# Tuning a minibinder against a Poribacteria WG repeat protein

The binder covered an exposed β-strand on its target, the loop following that strand, and a neighbouring hydrophobic patch. The target was a WG repeat-containing protein from a Poribacteria bacterium, possibly a single domain of it, and the minibinder had 63 residues.

Target sequence: MIADKKDRPKTIDQDKRIVISSPSNGKTPFSDGLAAIKVGKKWGFIDDDGKMIIQPQFEEANSFSEGSAKVKFNGQWVRIDKTGTITGQVE

Starting binder: SDKYPLVIEDKNGNVVILVVKIKEKNIPVMVPFELGGITYILVAYLDDNDDLVADAYPEEDLQ

Predicted complex (target, then binder):
């Protein structure tokens, strides 16, 4: 059943398919030194060296502004600081 | 800033995060990376609208 191993179409190699995603839309997404990124279904934040500063844990995320960001956590919009600590509830 | 984050995920759920530096439109950067035991070459550039365009190719397919 592995008779066409060398004859597989070049454009169809399921083991090599990848998905590339970017929060960029023509501008760098870094604000206050952090960028929101989505890994799987959750949002986290990286610094400009690509180091994960806030692990993916939010359902939604806005950019940081003036030291805080609005993020959705457990169905609720909350405000976090740059360490990922919840500092208040938005709604 | 001239830095652009990318999240790259394969079919098995392996993930790599890259931050690429792009200074000029329409000049691609090529960055090797490994994911799931496969070596890829990322090709990324800013188009005429300053939108980020990125794709990656297994290195063996570029021989």

The binder's first strand paired with the target's, with backbone hydrogen bonds from V7 and E9 to target S21 and V19. All structures and effects on binding described here were computed predictions, not measurements. Each trial was made from, and compared with, the working design, meaning the best one up to that point.

## Trial 1: P5Q/D55H

Binder P5, in the first strand, rested against target P23, P29 and F30 and hydrogen-bonded through its backbone to S22. Binder D55, in the fifth strand, only grazed target I20. The pair was predicted to be very damaging and was dropped. No reliable binding arrangement emerged. A flexible, polar glutamine probably suited proline's hydrophobic niche poorly, though neither change was tested alone.

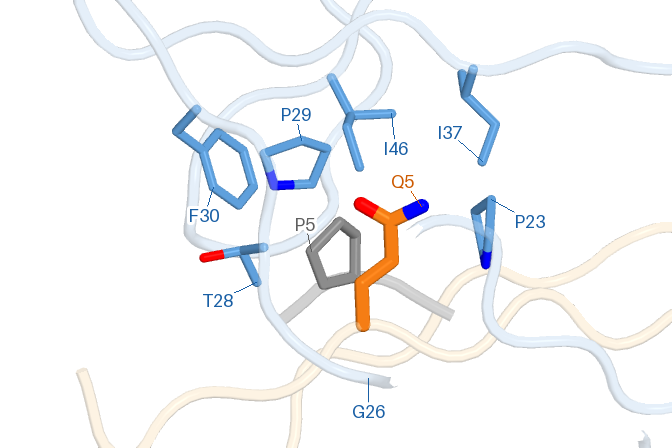
P5Q, with the old side chain gray, the new one orange, and target residues including P23, P29 and F30 blue. The close-ups each come from a single predicted structure, whose polar contacts are dashed; the text counts only contacts that most of the models share.

## Trial 2: Y4I

Y4, in the binder's first strand, made only glancing contact with target S24, K27 and T28. Isoleucine was expected to help and entered the working design. It packed against target K27 and T28, while binder L46 reached target G26 and binder L6 left target S22. A compact, strand-favoring side chain may have let the target loop settle closer.

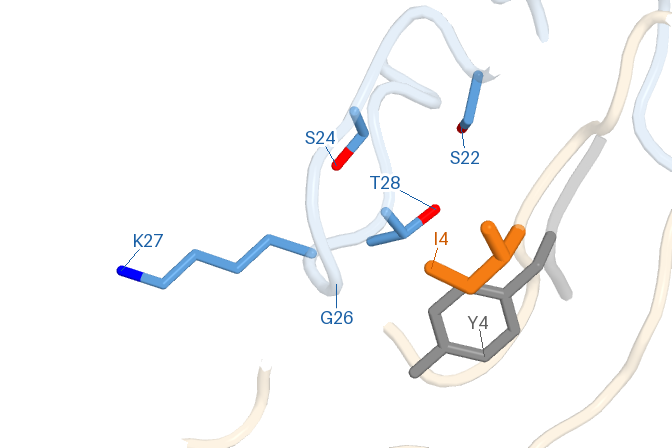
Y4I beside target S24, G26, K27 and T28.

## Trial 3: D2E/V7A

Binder loop residue D2 had no steady partner, whereas V7 paired with target S21 and leaned on I37. Together the changes were expected to hurt, so neither was kept. A7 retained both contacts and E2 hydrogen-bonded to the target T28 backbone, but binder K3 stopped packing against target D48. That loss may have contributed.

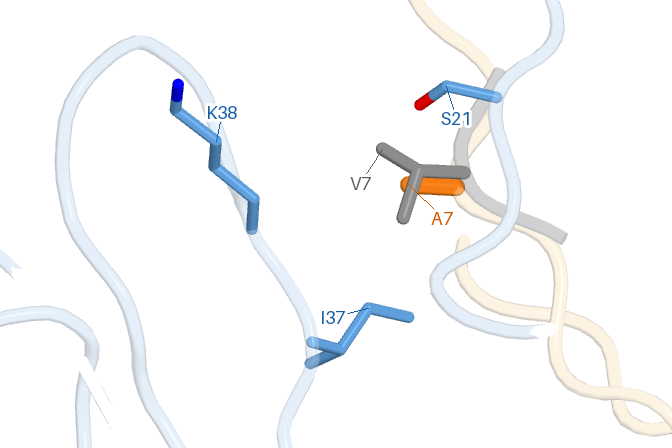
V7A with target S21, I37 and K38.

## Trial 4: K11H/E60Y

Both binder loop residues formed salt bridges, K11 with target D15 and E60 with target K16. Replacing them was predicted to be tolerated, without a gain, and the working design stood. H11 just brushed target R17, Y60 found no steady partner, and binder P58 left target K16. The bridges apparently contributed little, as is common for ion pairs exposed to water.

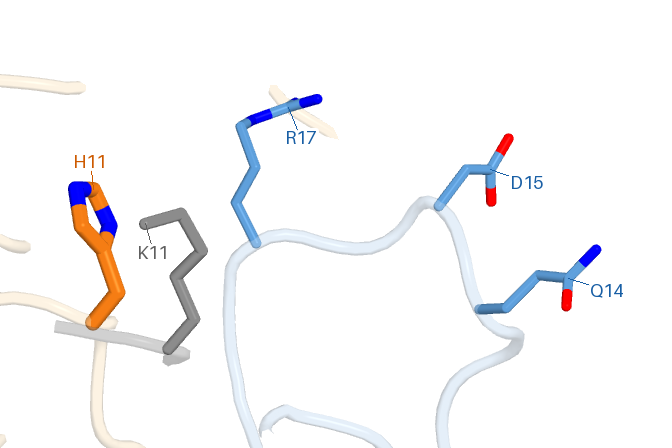
K11H near target Q14, D15 and R17.

## Trial 5: K11E/D55E

Binder K11 still bridged to target D15, and D55 lay at the fringe of target I20. This combination was predicted to be advantageous and was carried forward. E11 packed against target R17 and made a backbone-to-backbone hydrogen bond with it, although binder V7 and P58 lost their packing on target I37 and K16, respectively. Longer strand pairing could explain the gain, but E55, still only skimming I20, may have shared in it.

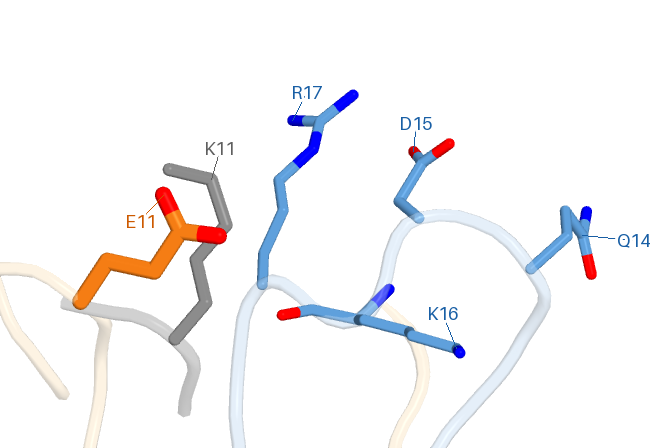
K11E alongside target D15, K16 and R17.

## Trial 6: K21R/D50G

K21, in the binder's second strand, had no steady target contact, and D50, in the fifth, hardly reached target N25 and G26. The changes were expected to help, and both joined the working design. Their own contacts stayed the same, but binder L52 gained backbone pairing with target N25. Binder V7 regained target I37, while E11 stopped packing on target R17. Glycine's flexibility perhaps let the fifth strand meet the loop, though its effect was not isolated.

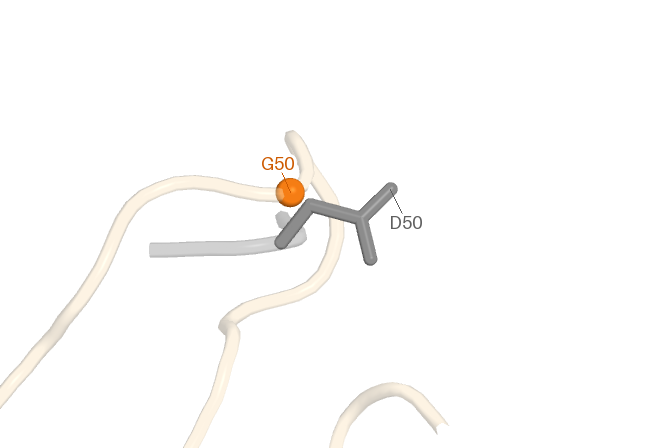
D50G, with no target residue near enough to be drawn.

## Trial 7: L52D

Binder L52 lay against target N25 and held it through backbone hydrogen bonds. Aspartate was predicted to be severely damaging and was rejected. D52 formed a salt bridge with target K10, hydrogen-bonded to S24 and touched N25 and G26, but the backbone bonds disappeared, as did binder I4's contact with target G26. The new polar contacts apparently could not replace the original fit against the loop.

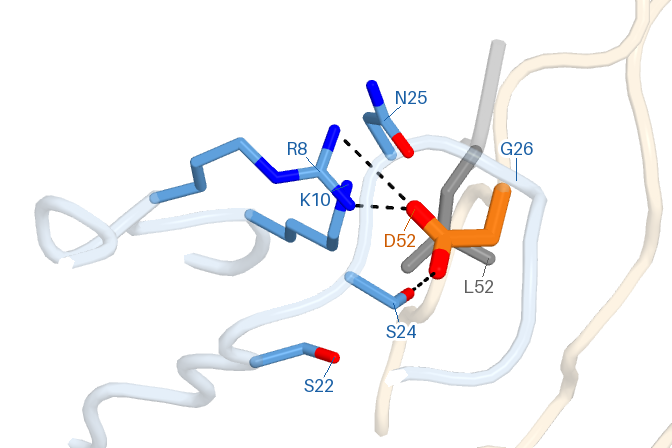
L52D among target K10, S24, N25 and G26.

## Trial 8: I8E

I8, in the binder's first strand, sat against target I18 and I20. Glutamate was expected to hurt badly, and I8 stayed. The variant could not be placed on the target with confidence. A likely reason was the cost of stripping water from a charged group beside two hydrophobic side chains.

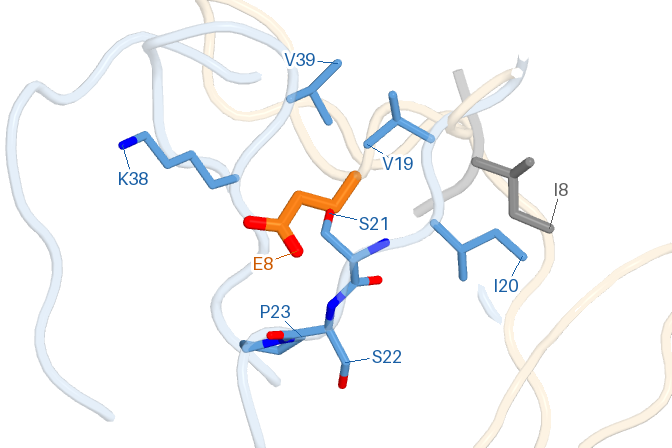
I8E laid onto the earlier design's pose, near target V19, I20 and S21.

## Trial 9: E9D/Y40Q

Binder E9 paired with the backbone of target V19, and Y40, in the fourth strand, touched target I18. The changes were predicted to be damaging and were discarded. Both contacts survived, and binder L35 also reached I18, but binder I8 lost that residue and L52 lost its pairing with target N25. Removing the aromatic ring may have rearranged the packing around I18.

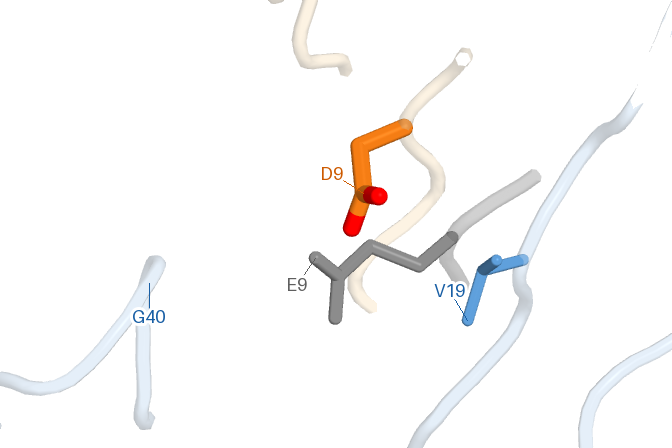
E9D next to target V19 and G40.

## Trial 10: K3V

In the binder's first strand, K3 packed against target F30, formed a salt bridge with D48 and bonded through its backbone to T28. Valine was expected to hurt and was not adopted. It kept T28 and F30 but lost D48. Binder S1, I4 and V19 also lost packing on target T28, K27 and F30, respectively, while binder E11 regained target R17. The short, branched side chain may have unsettled this end of the interface.

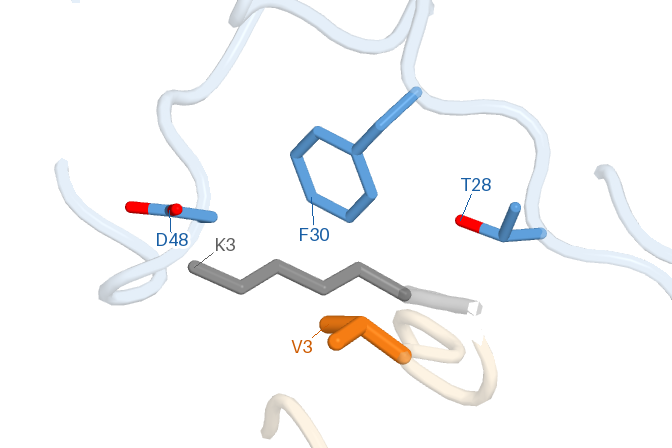
K3V facing target T28, F30 and D48.

## Trial 11: L52N

Binder L52, the backbone partner of target N25, was this time exchanged for a neutral polar residue. The change was predicted to be highly damaging, leaving the working design as it was. N52 only grazed target R8 and P9, and binder I4 and L46 both lost target G26. Since asparagine carries no charge, aspartate's charge was probably not the whole problem in trial 7.

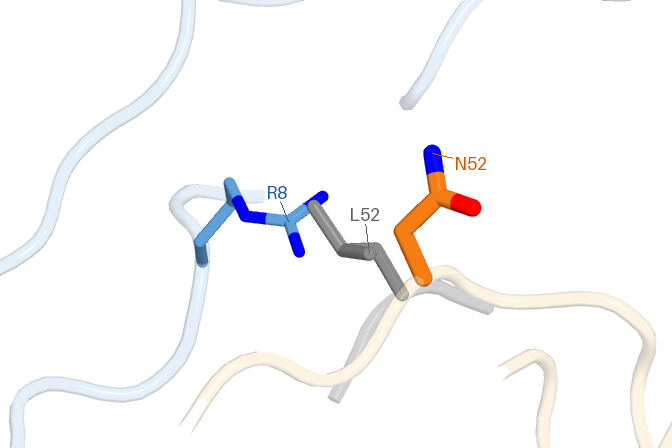
L52N near target R8, with the old binder laid onto the new pose.

## Trial 12: I4Y/L52I

Binder I4 spanned target G26, K27 and T28, while L52 held the adjacent N25. The pair was expected to hurt greatly and was set aside. Y4 kept K27 and T28 but missed G26, and I52 merely brushed target S22 and G26. Binder L46 left target G26, V19 left target D48, and P5 lost its bond to target S22, which binder L6 now touched. Either tyrosine's bulk or isoleucine's branching near the backbone could have spoiled the fit.

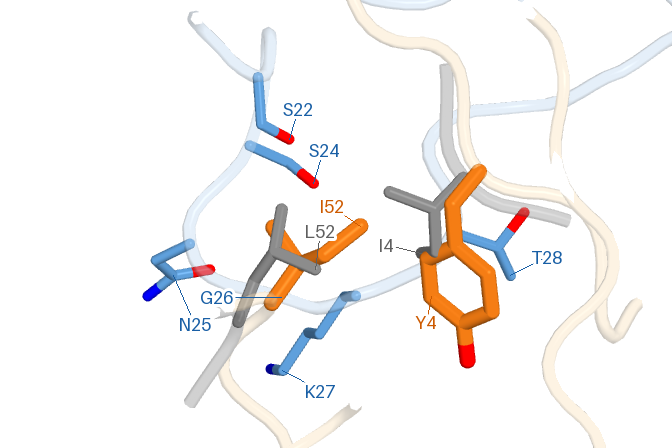
I4Y/L52I around target N25, G26, K27 and T28.

## Trial 13: V7A/D10E

Binder V7 contacted target S21 and I37, while D10, further along the strand, scarcely met target R17 and I18. The changes were predicted to be tolerated but were not retained. Both positions kept their contacts. Binder P5 shifted from target I37 to I46, and binder E9 and I17 gained target V39 and G50, respectively. Alanine thus seemed acceptable here, casting some suspicion on D2E in trial 3, although the working design had since changed.

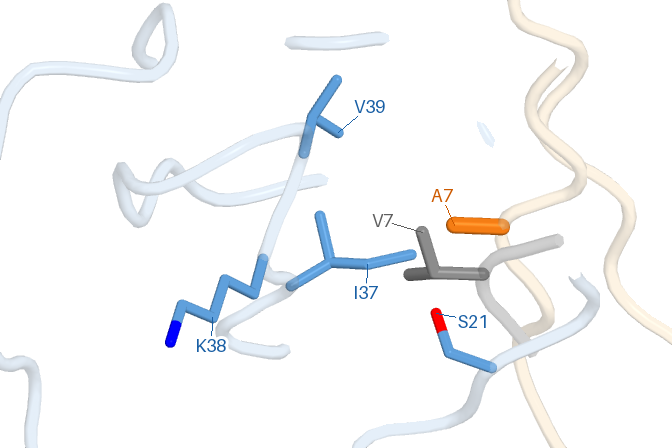
V7A beside target S21, I37 and V39.

## Trial 14: I17Y

From the binder's second strand, I17 covered target I37 and I46. Tyrosine was predicted to be damaging, so isoleucine remained. Y17 kept target I37 and reached V39 and M52 but gave up I46. Binder V15 lost target V39 and I8 lost target I18, despite a new backbone bond from binder A54 to target T11. The larger ring probably displaced its neighbours from the hydrophobic patch.

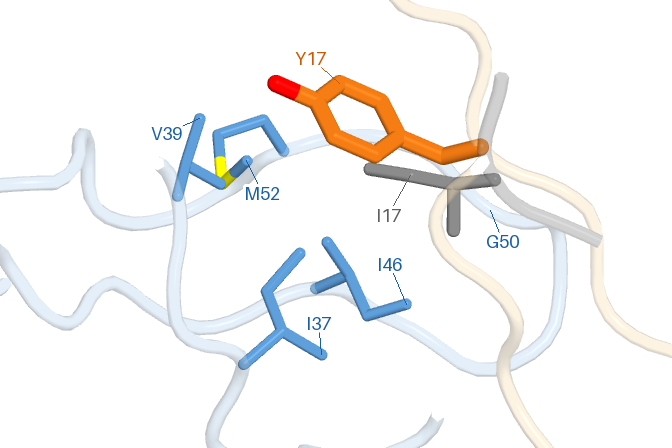
I17Y against target I37, V39, I46 and M52.

## Trial 15: K3Q

Binder K3 engaged target T28 and F30 and made its salt bridge to D48. Glutamine was expected neither to help nor to hurt, and lysine was kept. Q3 preserved the T28 bond and F30 packing without the bridge. Valine had lost that same bridge, so its penalty more likely came from shape than from missing charge.

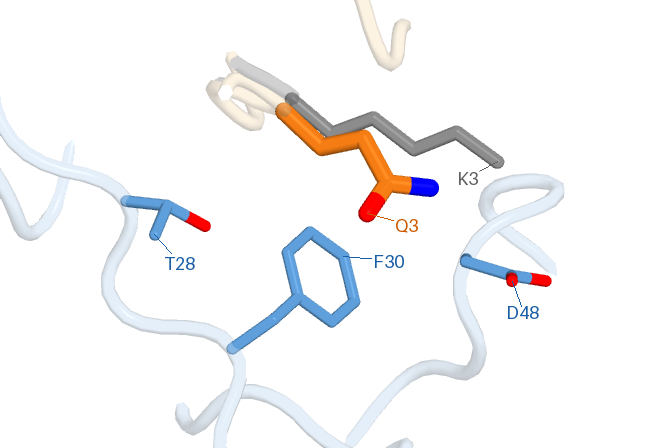
K3Q with target T28, F30 and D48.

## Trial 16: I4Y/E55D

These changes restored two starting residues, replacing binder I4, which lay on target G26, K27 and T28, and E55, which skimmed target I20. The reversal was predicted to be strongly damaging and was abandoned. D55 still skimmed I20, but Y4 and binder L46 lost target G26, while binder P5 and L6 lost target I37 and I20, respectively. Taken with trials 2 and 12, this suggested that tyrosine fitted the loop poorly, without clearing E55D.

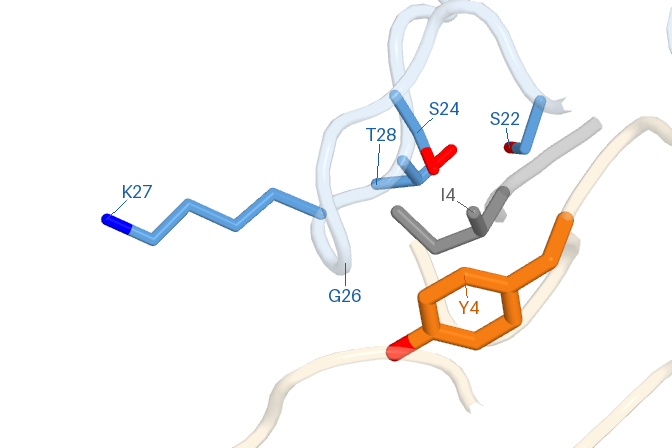
I4Y next to target G26, K27 and T28.

## Trial 17: I41V/P58R

Neither I41, in the binder's fourth strand, nor P58, in its fifth, had a lasting target contact. The pair was predicted to be neutral and was not taken up. V41 and R58 made no steady contacts either, which plausibly explained the indifference.

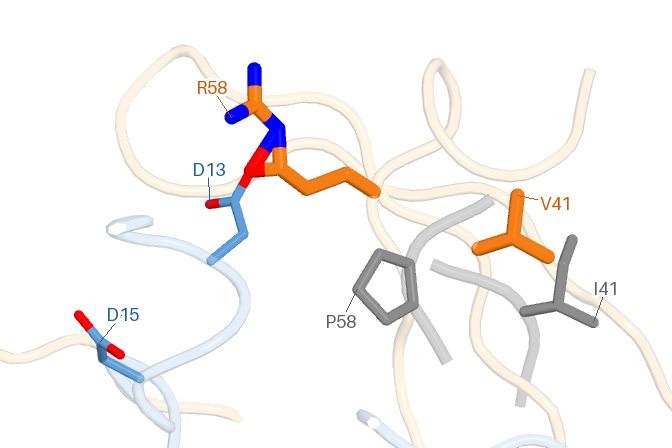
I41V/P58R with target D13 and D15.

## Trial 18: E9D

Binder E9 held target V19 backbone to backbone. On its own, aspartate was predicted to be tolerated, and the working design stayed unchanged. D9 kept the bond, which did not involve the side chain. This pointed to Y40Q, alone or in combination, as the likely source of the loss in trial 9.

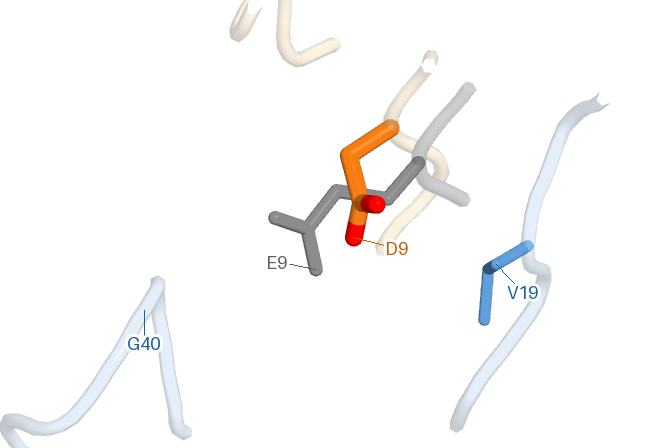
E9D alongside target V19 and G40.

## Trial 19: S1Y/E60Y

S1, at the binder's N-terminus, touched target T28, while loop residue E60 no longer had a steady partner. The two tyrosines were expected to hurt severely and were left out. Y1 lost T28, and Y60 packed against target K16. E60Y had been tolerated in another setting in trial 4, making S1Y the likelier cause, but the contacts did not explain so large a drop.

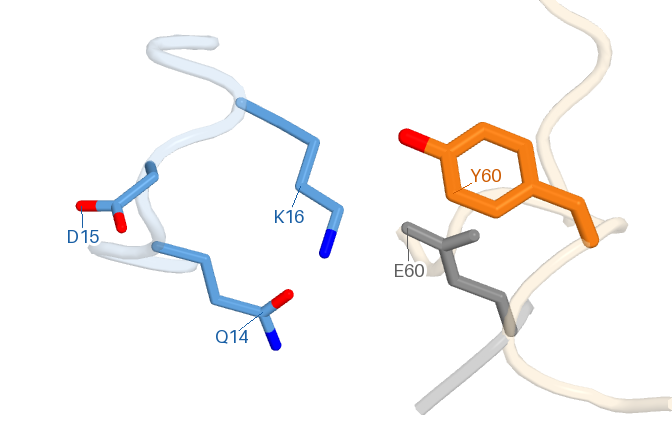
E60Y near target Q14, D15 and K16.

## The resulting design and what the target wants

The best design came from trial 6 and carried Y4I/K11E/K21R/D50G/D55E. Its interface was modelled with confidence and predicted to be far better than the starting one.

Final binder: SDKIPLVIEDENGNVVILVVRIKEKNIPVMVPFELGGITYILVAYLDDNGDLVAEAYPEEDLQ

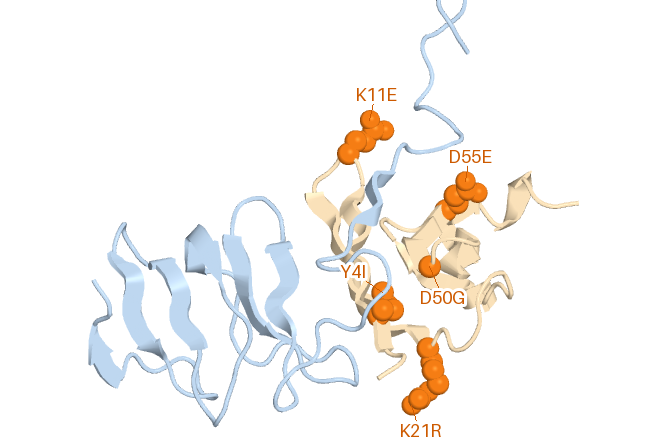
The whole final complex, with the target pale blue, the binder pale orange, and side chains that differ from the start as orange spheres.

The predictions favored a binder strand paired with target V19 and S21 and surrounded by well-fitted hydrophobic side chains. Binder P5 met target P23, P29 and F30, binder I8 covered target I18 and I20, and binder I17 covered target I37 and I46. Binder Y40 probably supported the packing at target I18. Binder positions 7 and 9 paired through their backbones and could accept shorter side chains in some settings.

They also favored a close fit to the target loop from N25 to T28, with isoleucine at binder position 4, leucine at 52, and L46 resting on target G26. Binder position 3 did best with a long side chain unbranched near the backbone, charged or not.

The changes to avoid, by these predictions, were a negative charge at binder position 8, small polar residues at 52, valine at 3, and tyrosine at 4 or 17. Glutamine at 5 or 40, isoleucine at 52 and tyrosine at 1 were suspect too, though tested only in pairs. Overall, the predictions favored backbone pairing and snug packing over salt bridges.